The target is translation initiation factor IF-3, from Bacteria candidate phyla.

Target sequence: MPCLRYDNRIQEFRINKQIDAPKLRVIDEAEGNLGVMDLRDALKAAEEKGLDLVLIVPTVSPPIAKITNYDKFRYQKEKEFKKQKQAQKAPDLKQIQISVKEAKNDLLTKVKKLEKFMEAGHKIEIQMTLRGREKFMKDWATMKLKEFLTLISVPYNITQEIKQGGRGMTIQIDKQR

Starting minibinder: QPFEFSEKQEKLIDEMIEFVINGSDPEKPIMLEWFKKRILDKFTKEEKKVFIEVFEKLWEFRQ

Predicted structure:
């Protein structure tokens, strides 16, 4: 049984005499639902219109077929598959790492990167890594992380409040609306 | 093989086809919810899964 391939190809469809079901539920693109008929009658109906009989739902009994122009049908499906493949992006959690001693210019560069990620629909995790003696300066580190947040010029939601751990602290944000 | 619906269930398939081929994109979620309610107490879990799968395929090819 043909199925969707996970590679870069579209679904292949059985058409016309490739169909091996004795009865079909037939849909015509112009006349709508034609009901259940024998394969012979379905093929005749498609031939009389100069069209093809395309098996669209093989997984039920009787299978469902459509009378349509196969070349046009296949072209439209190839076009939609390419659009779906190109447009479908799952949101990721993007990480932005900052340090307590970073200069403002370096922080502003990271804000630009963060804002691009949010405009692209990603969630952001901002991680302040504390090293050595910095681990004993958590109040100061919290203040610096909050100061970094004030540099963000686009509206955002905090999705995870500041969380302290052994490696430092993190906060998660995403784009508001 | 192919999944077989009962004759009563097949009548619902025909009704669904009529609604789908005349449907517009904004109507899809309303139709889907309406049919989900129609089958909730009358179809088994497997029957509901296949029925919804058929709806989605018909919608995709409804031209």
């Amino acid at each position: 049984m043909p199925c969707l391939r996970y590679d870069n190809r579209i679904q292949e469809f059985r058409i016309n005499k490739q169909i091996d079901a004795p009865k079909l539920r037939v849909i015509d693109e112009a006349e709508g639902n034609l009901g259940v008929m024998d394969l012979r009658d379905a093929l005749k109906a498609a031939e009389e219109k100069g069209l093809d009989l395309v098996l669209i739902v093989p997984t039920v009994s009787p299978p469902i077929a459509k009378i349509t122009n196969y070349d046009k049908f296949r072209y439209q499906k190839e076009k939609e598959f390419k659009k779906q493949k190109q447009a479908q992006k799952a949101p990721d959690l993007k990480q932005i790492q900052i340090s307590v001693k970073e200069a403002k210019n370096d922080l502003l560069t990271k804000v630009k990167k963060l804002e691009k990620f949010m405009e692209a629909g990603h969630k952001i995790e901002i991680q302040m890594t504390l090293r050595g003696r910095e681990k004993f300066m958590k109040d100061w580190a919290t203040m610096k992380l909050k100061e970094f947040l004030t540099l963000i010029s686009v509206p955002y939601n905090i999705t995870q409040e500041i969380k302290q751990g052994g490696r430092g602290m993190t906060i998660q944000i995403d784009k508001q609306r | 093989q192919p999944f077989e619906f009962s004759e009563k269930q097949e009548k619902l398939i025909d009704e669904m086809i009529e609604f789908v081929i005349n449907g517009s994109d904004p109507e899809k979620p309303i139709m889907l919810e309406w049919f989900k309610k129609r089958i909730l107490d009358k179809f088994t879990k497997e029957e509901k899964k296949v029925f919804i799968e058929v709806f989605e395929k018909l919608w995709e090819f409804r031209q």

Every structure here, and every gain, loss or neutral effect, is computed rather than measured.

## Candidate 1

Swapping binder lysine 57 to glutamine is predicted to be harmless. Both side chains rest against target Val57, so the positive charge seems dispensable. The starting sequence remains the working design.

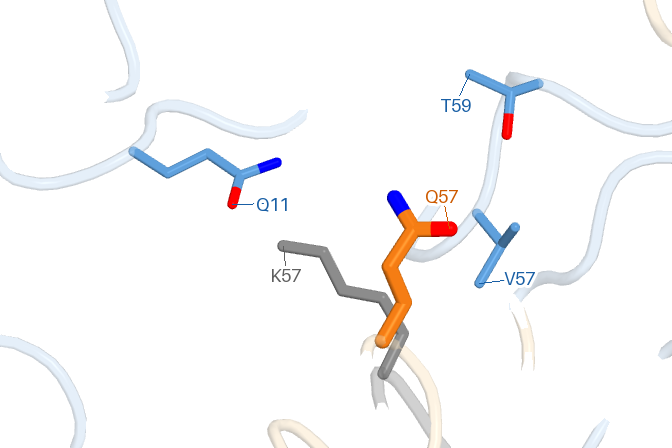
Lysine 57 (gray) to glutamine (orange), with target Gln11, Val57 and Thr59 in blue. Each close-up shows one of several predicted models, with close polar atoms joined by dashes; some don't hold up in repeat predictions, and the text doesn't count them.

## Candidate 2

Arginine 62 to valine gives a better predicted binder. At the end of binder helix 3, arginine only grazes target Lys66, whereas valine settles against target Ile27. Binder Ile21 also reaches target Asn33. Removing a positive charge beside a lysine may be the benefit. This becomes the working design.

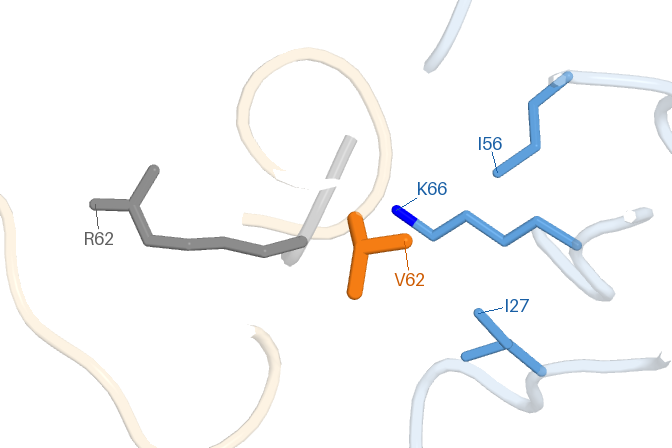
Arginine 62 to valine, with target Ile27, Ile56 and Lys66.

## Candidate 3

Phenylalanine 5 to methionine, isoleucine 17 to serine and glutamate 18 to aspartate are together expected to hurt badly. The binder can no longer be placed reliably. Its Ile17, in helix 1, lay against target Arg25, Ile27 and Asn33, which a small polar serine would probably cover poorly, but that swap is not isolated.

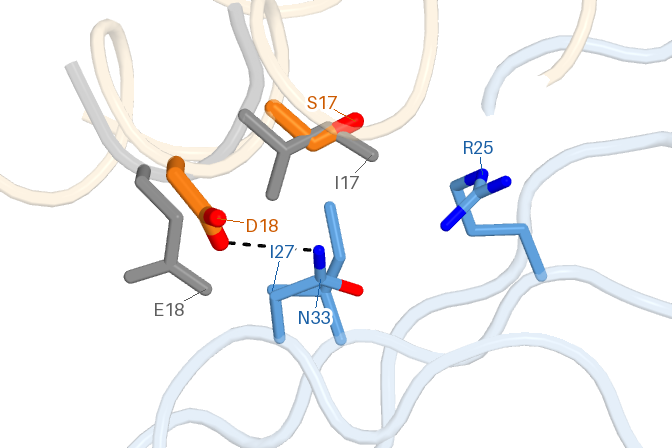
Isoleucine 17 to serine and glutamate 18 to aspartate, with target Arg25, Ile27 and Asn33.

## Candidate 4

With glutamate 10 to aspartate and glutamate 60 to leucine, the design is predicted to bind more tightly. The shorter acid keeps the salt bridge to target Arg25, and binder position 60 keeps its backbone hydrogen bond to target Lys77. These unchanged contacts leave the gain unexplained. Both swaps enter the working design.

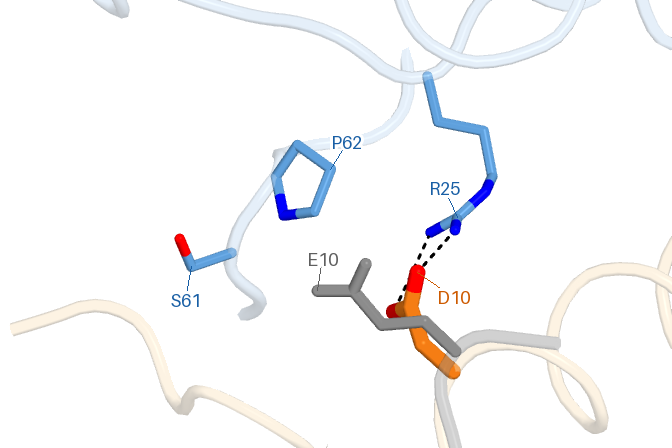
Glutamate 10 to aspartate, with target Arg25, Ser61 and Pro62.

## Candidate 5

Valine 54 to alanine ranks worse. This helix 3 valine brushes target Val57, Val60 and Ile64, and alanine falls short of Ile64. Some packing appears elsewhere, but binder Asp14 loses its hydrogen bond to target Asn33, and binder Lys57 leaves target Val57. Valine's bulk may help seat the helix.

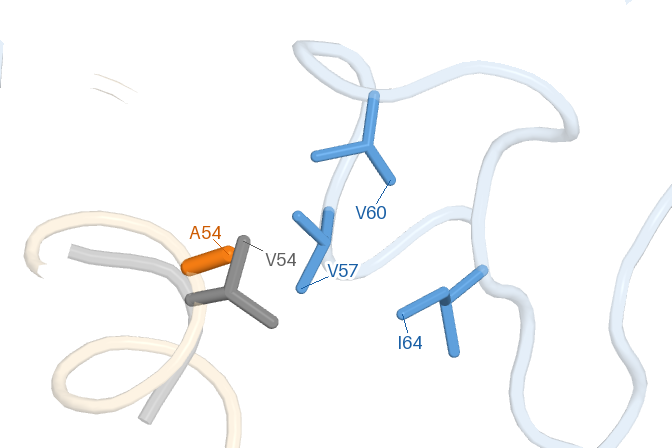
Valine 54 to alanine, with target Val57, Val60 and Ile64.

## Candidate 6

Phenylalanine 61 to tyrosine leaves predicted binding about level. The ring still meets target Phe13, Ile56 and Phe73, and the backbone hydrogen bond to target Lys66 holds. Tyrosine also reaches target Gln11 and Lys77, suggesting room for a hydroxyl at the patch's polar edge. The working design keeps phenylalanine.

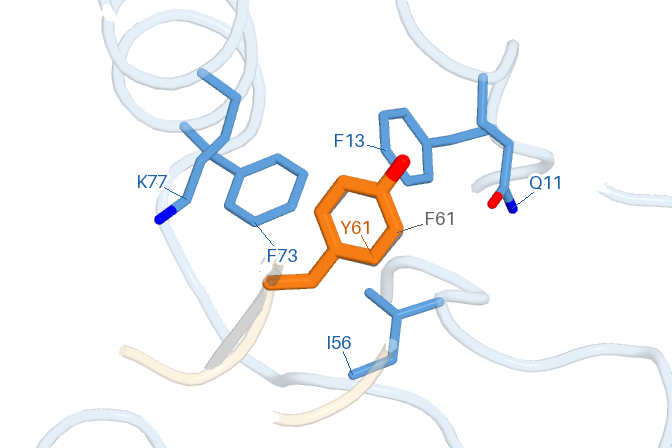
Phenylalanine 61 to tyrosine, with target Gln11, Phe13, Ile56, Phe73 and Lys77.

## Candidate 7

Glutamate 18 to histidine, phenylalanine 61 to tryptophan and glutamine 63 to glutamate make a far poorer predicted binder. No dependable complex emerges. Tryptophan may be too large for the site at target Phe13, Ile56 and Phe73, although the other swaps could contribute.

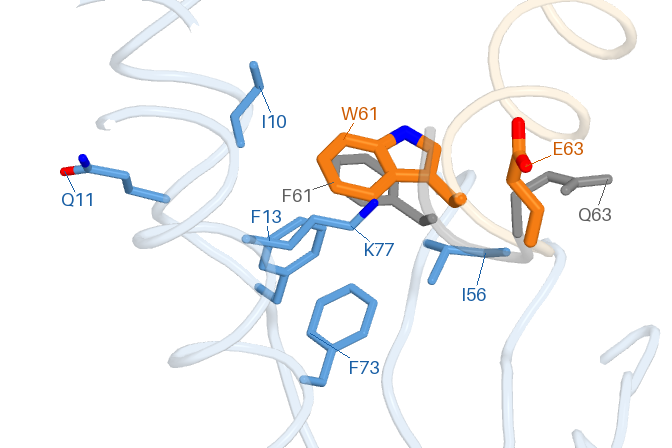
Phenylalanine 61 to tryptophan and glutamine 63 to glutamate, with target Phe13, Ile56, Phe73 and Lys77.

## Candidate 8

Aspartate 10 to leucine, glutamate 18 to arginine and lysine 57 to arginine are jointly predicted to be harmless. Binder Leu10 trades the salt bridge with target Arg25 for nonpolar contact with target Pro62. Binder Arg57 adds a hydrogen bond to the backbone of target Ile56, while binder Arg18 finds no lasting partner. Gains and losses may cancel, and none of these swaps is kept.

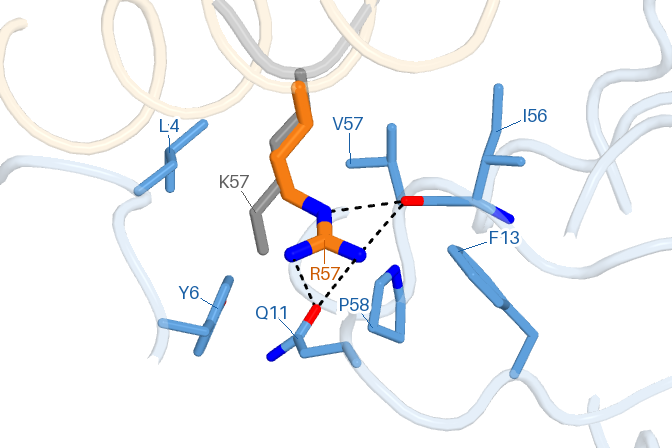
Lysine 57 to arginine, with target Ile56, Val57 and Pro58.

## Candidate 9

Lysine 57 to glutamine with leucine 58 to phenylalanine is predicted to be harmful. The glutamine hydrogen bonds to target Thr59, and the ring spreads beyond target Ile64 to Ile27 and Ile56. However, binder Ile17 loses target Ile27, and binder Phe61 loses its backbone hydrogen bond to target Lys66. Since the glutamine alone was neutral earlier, crowding by the ring is the likelier cause.

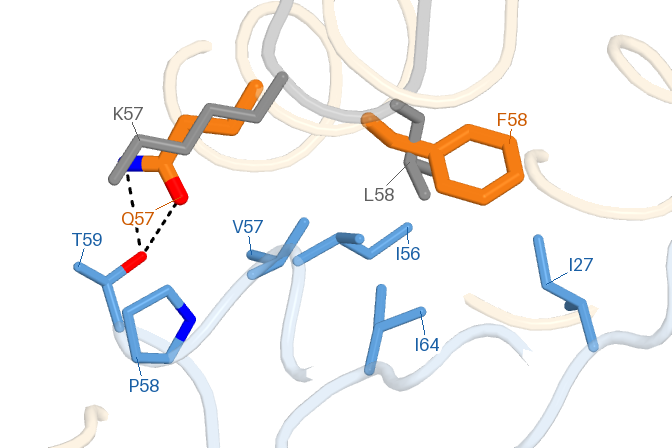
Leucine 58 to phenylalanine and lysine 57 to glutamine, with target Ile27, Ile56, Thr59 and Ile64.

## Candidate 10

Valine 62 to alanine ranks about the same. Alanine only skims target Ile27, Ile56 and Lys66, and the backbone hydrogen bond to Lys66 disappears. Valine's earlier benefit may therefore owe more to removing arginine than to its own contacts. Valine stays.

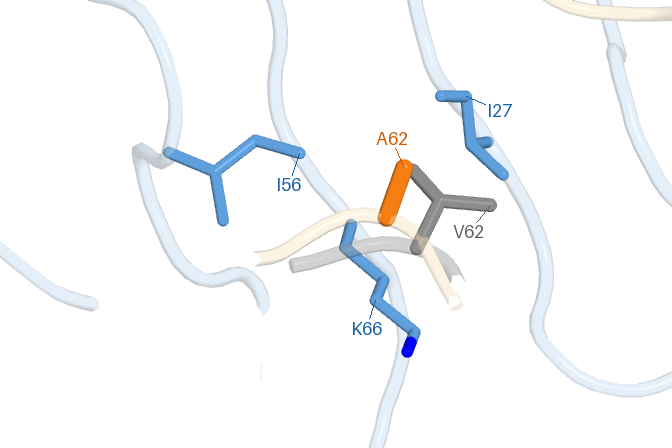
Valine 62 to alanine, with target Ile27, Ile56 and Lys66.

## Candidate 11

Glutamate 18 to asparagine plus phenylalanine 61 to tyrosine is expected neither to help nor to hurt. The asparagine turns a faint contact with target Asn33 into a hydrogen bond, and tyrosine again reaches target Gln11 and Lys77. Such polar contacts may merely replace contacts with water. The working design is unchanged.

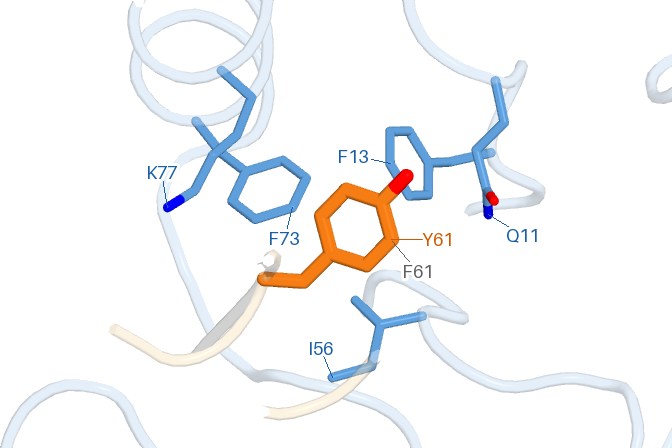
Phenylalanine 61 to tyrosine, with target Gln11, Phe13, Ile56, Phe73 and Lys77.

## Candidate 12

Phenylalanine 3 to methionine, leucine 58 to phenylalanine and phenylalanine 61 to glutamine rank far worse. The binder's placement is too uncertain to read new contacts. Losing the ring that faces target Phe13, Ile56 and Phe73 is a plausible cause, but binder Phe58 is already suspect, and position 3 pairs with the target backbone.

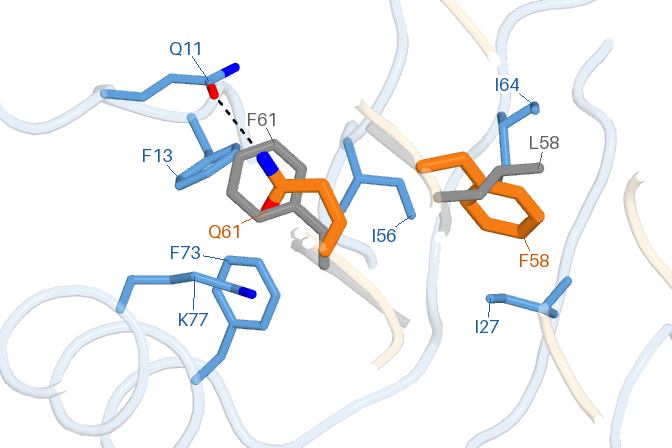
Phenylalanine 61 to glutamine and leucine 58 to phenylalanine, with target Phe13, Ile56, Ile64 and Phe73.

## Candidate 13

After valine 62 to arginine, the design is predicted to bind much more weakly. The position gives up target Ile27 and its backbone hydrogen bond to target Lys66, which now bonds to the backbone of binder Gln63. Binder Ile21 also loses target Asn33. This mirrors candidate 2 and suggests that a long, positive side chain sits badly here.

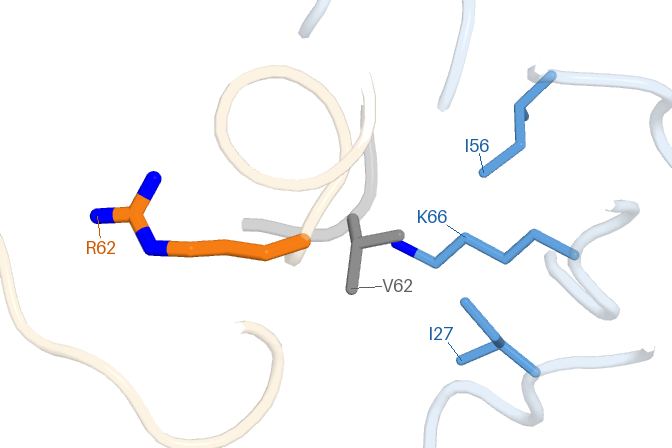
Valine 62 to arginine, with target Ile27, Ile56 and Lys66.

## Candidate 14

Phenylalanine 5 to proline, isoleucine 13 to alanine and phenylalanine 61 to tyrosine are predicted to be very harmful together. Binder Pro2 leaves target Val60 and Ser61, and binder Phe3 loses its backbone pairing with target Thr59. Tyrosine alone was neutral and the alanine still meets target Arg25, so the rigid new proline may distort the binder's opening loop. A cost from alanine remains possible.

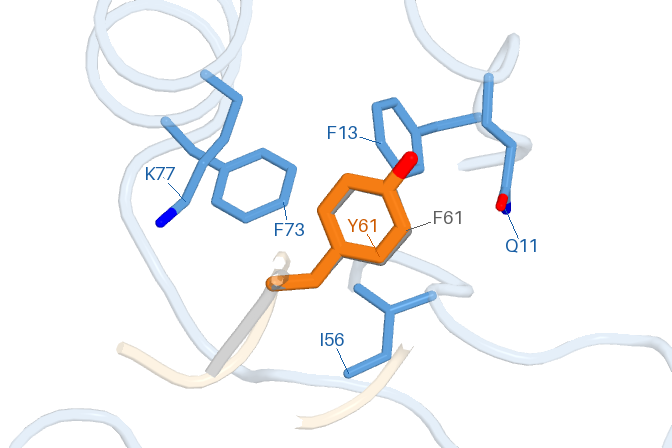
Phenylalanine 61 to tyrosine, with target Gln11, Phe13, Ile56, Phe73 and Lys77.

## Candidate 15

Isoleucine 30 to glutamate, lysine 57 to leucine and phenylalanine 61 to tyrosine are together expected to help. The leucine takes over lysine's contact with target Val57, joined by binder Val54 and Leu58, although binder Val62 loses its backbone hydrogen bond to target Lys66. A fuller hydrophobic cluster may explain the gain. Still, binder Glu30 in helix 2, with no consistent target contact, could act indirectly, and tyrosine could matter in combination. All three enter the working design.

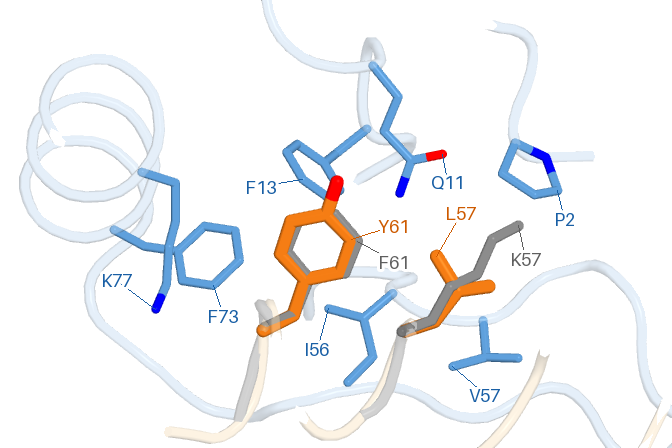
Phenylalanine 61 to tyrosine and lysine 57 to leucine, with target Phe13, Ile56, Val57 and Phe73.

## Candidate 16

Valine 62 to arginine, on this working design, yields a poorer predicted binder. The backbones of binder Arg62 and Gln63 gain hydrogen bonds to target Lys66, and binder Tyr61 gains one to target Gln11. These apparently cannot offset the added charge, the lost contact with target Ile27, or binder Phe5 leaving target Val60.

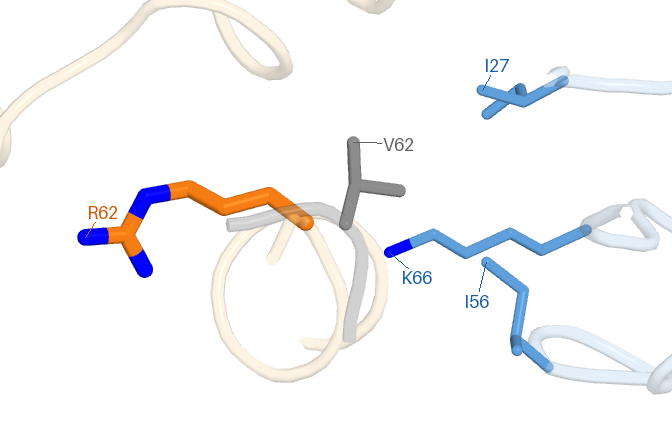
Valine 62 to arginine, with target Ile27, Ile56 and Lys66.

## What the predictions favor

Candidate 15 is the best overall, a far better predicted binder than the start, with a confidently modelled interface. It carries Asp10, Glu30, Leu57, Leu60, Tyr61 and Val62.

Final sequence: QPFEFSEKQDKLIDEMIEFVINGSDPEKPEMLEWFKKRILDKFTKEEKKVFIEVFELLWLYVQ

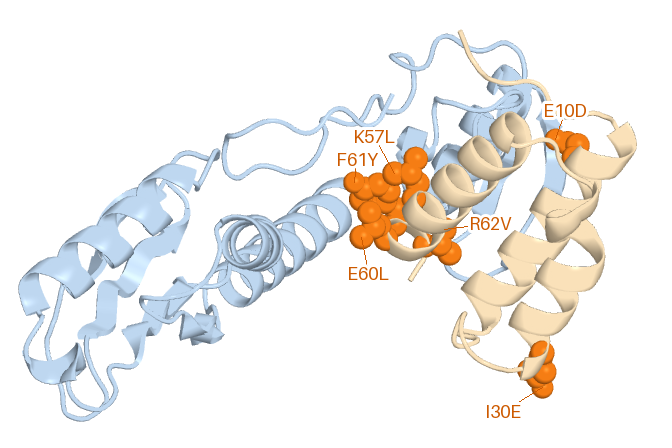
The final complex, with the target pale blue, the binder pale orange and side chains that differ from the start as orange spheres.

The predictions favor a hydrophobic face on binder helix 3. Position 61 suits phenylalanine or tyrosine against target Phe13, Ile56 and Phe73. Binder Val54, Leu57 and Leu58 cover target Val57, Val60 and Ile64, though position 57 also tolerates polar side chains. Position 62 suits a small nonpolar residue, valine or alanine.

In binder helix 1, acids at 10 and 14 pair with target Arg25, although the first appears replaceable. Binder Ile13, Ile17 and Ile21 provide packing across target Arg25, Ile27, Gly32 and Asn33. The binder's opening loop pairs its backbone with target Thr59 and Ser61.

The clearest things to avoid in the binder are arginine at 62 and alanine at 54, followed by phenylalanine at 58. Proline at 5, serine at 17, and tryptophan or glutamine at 61 are suspect only from combined swaps. Overall, well-fitted nonpolar side chains appear to count for more than extra hydrogen bonds.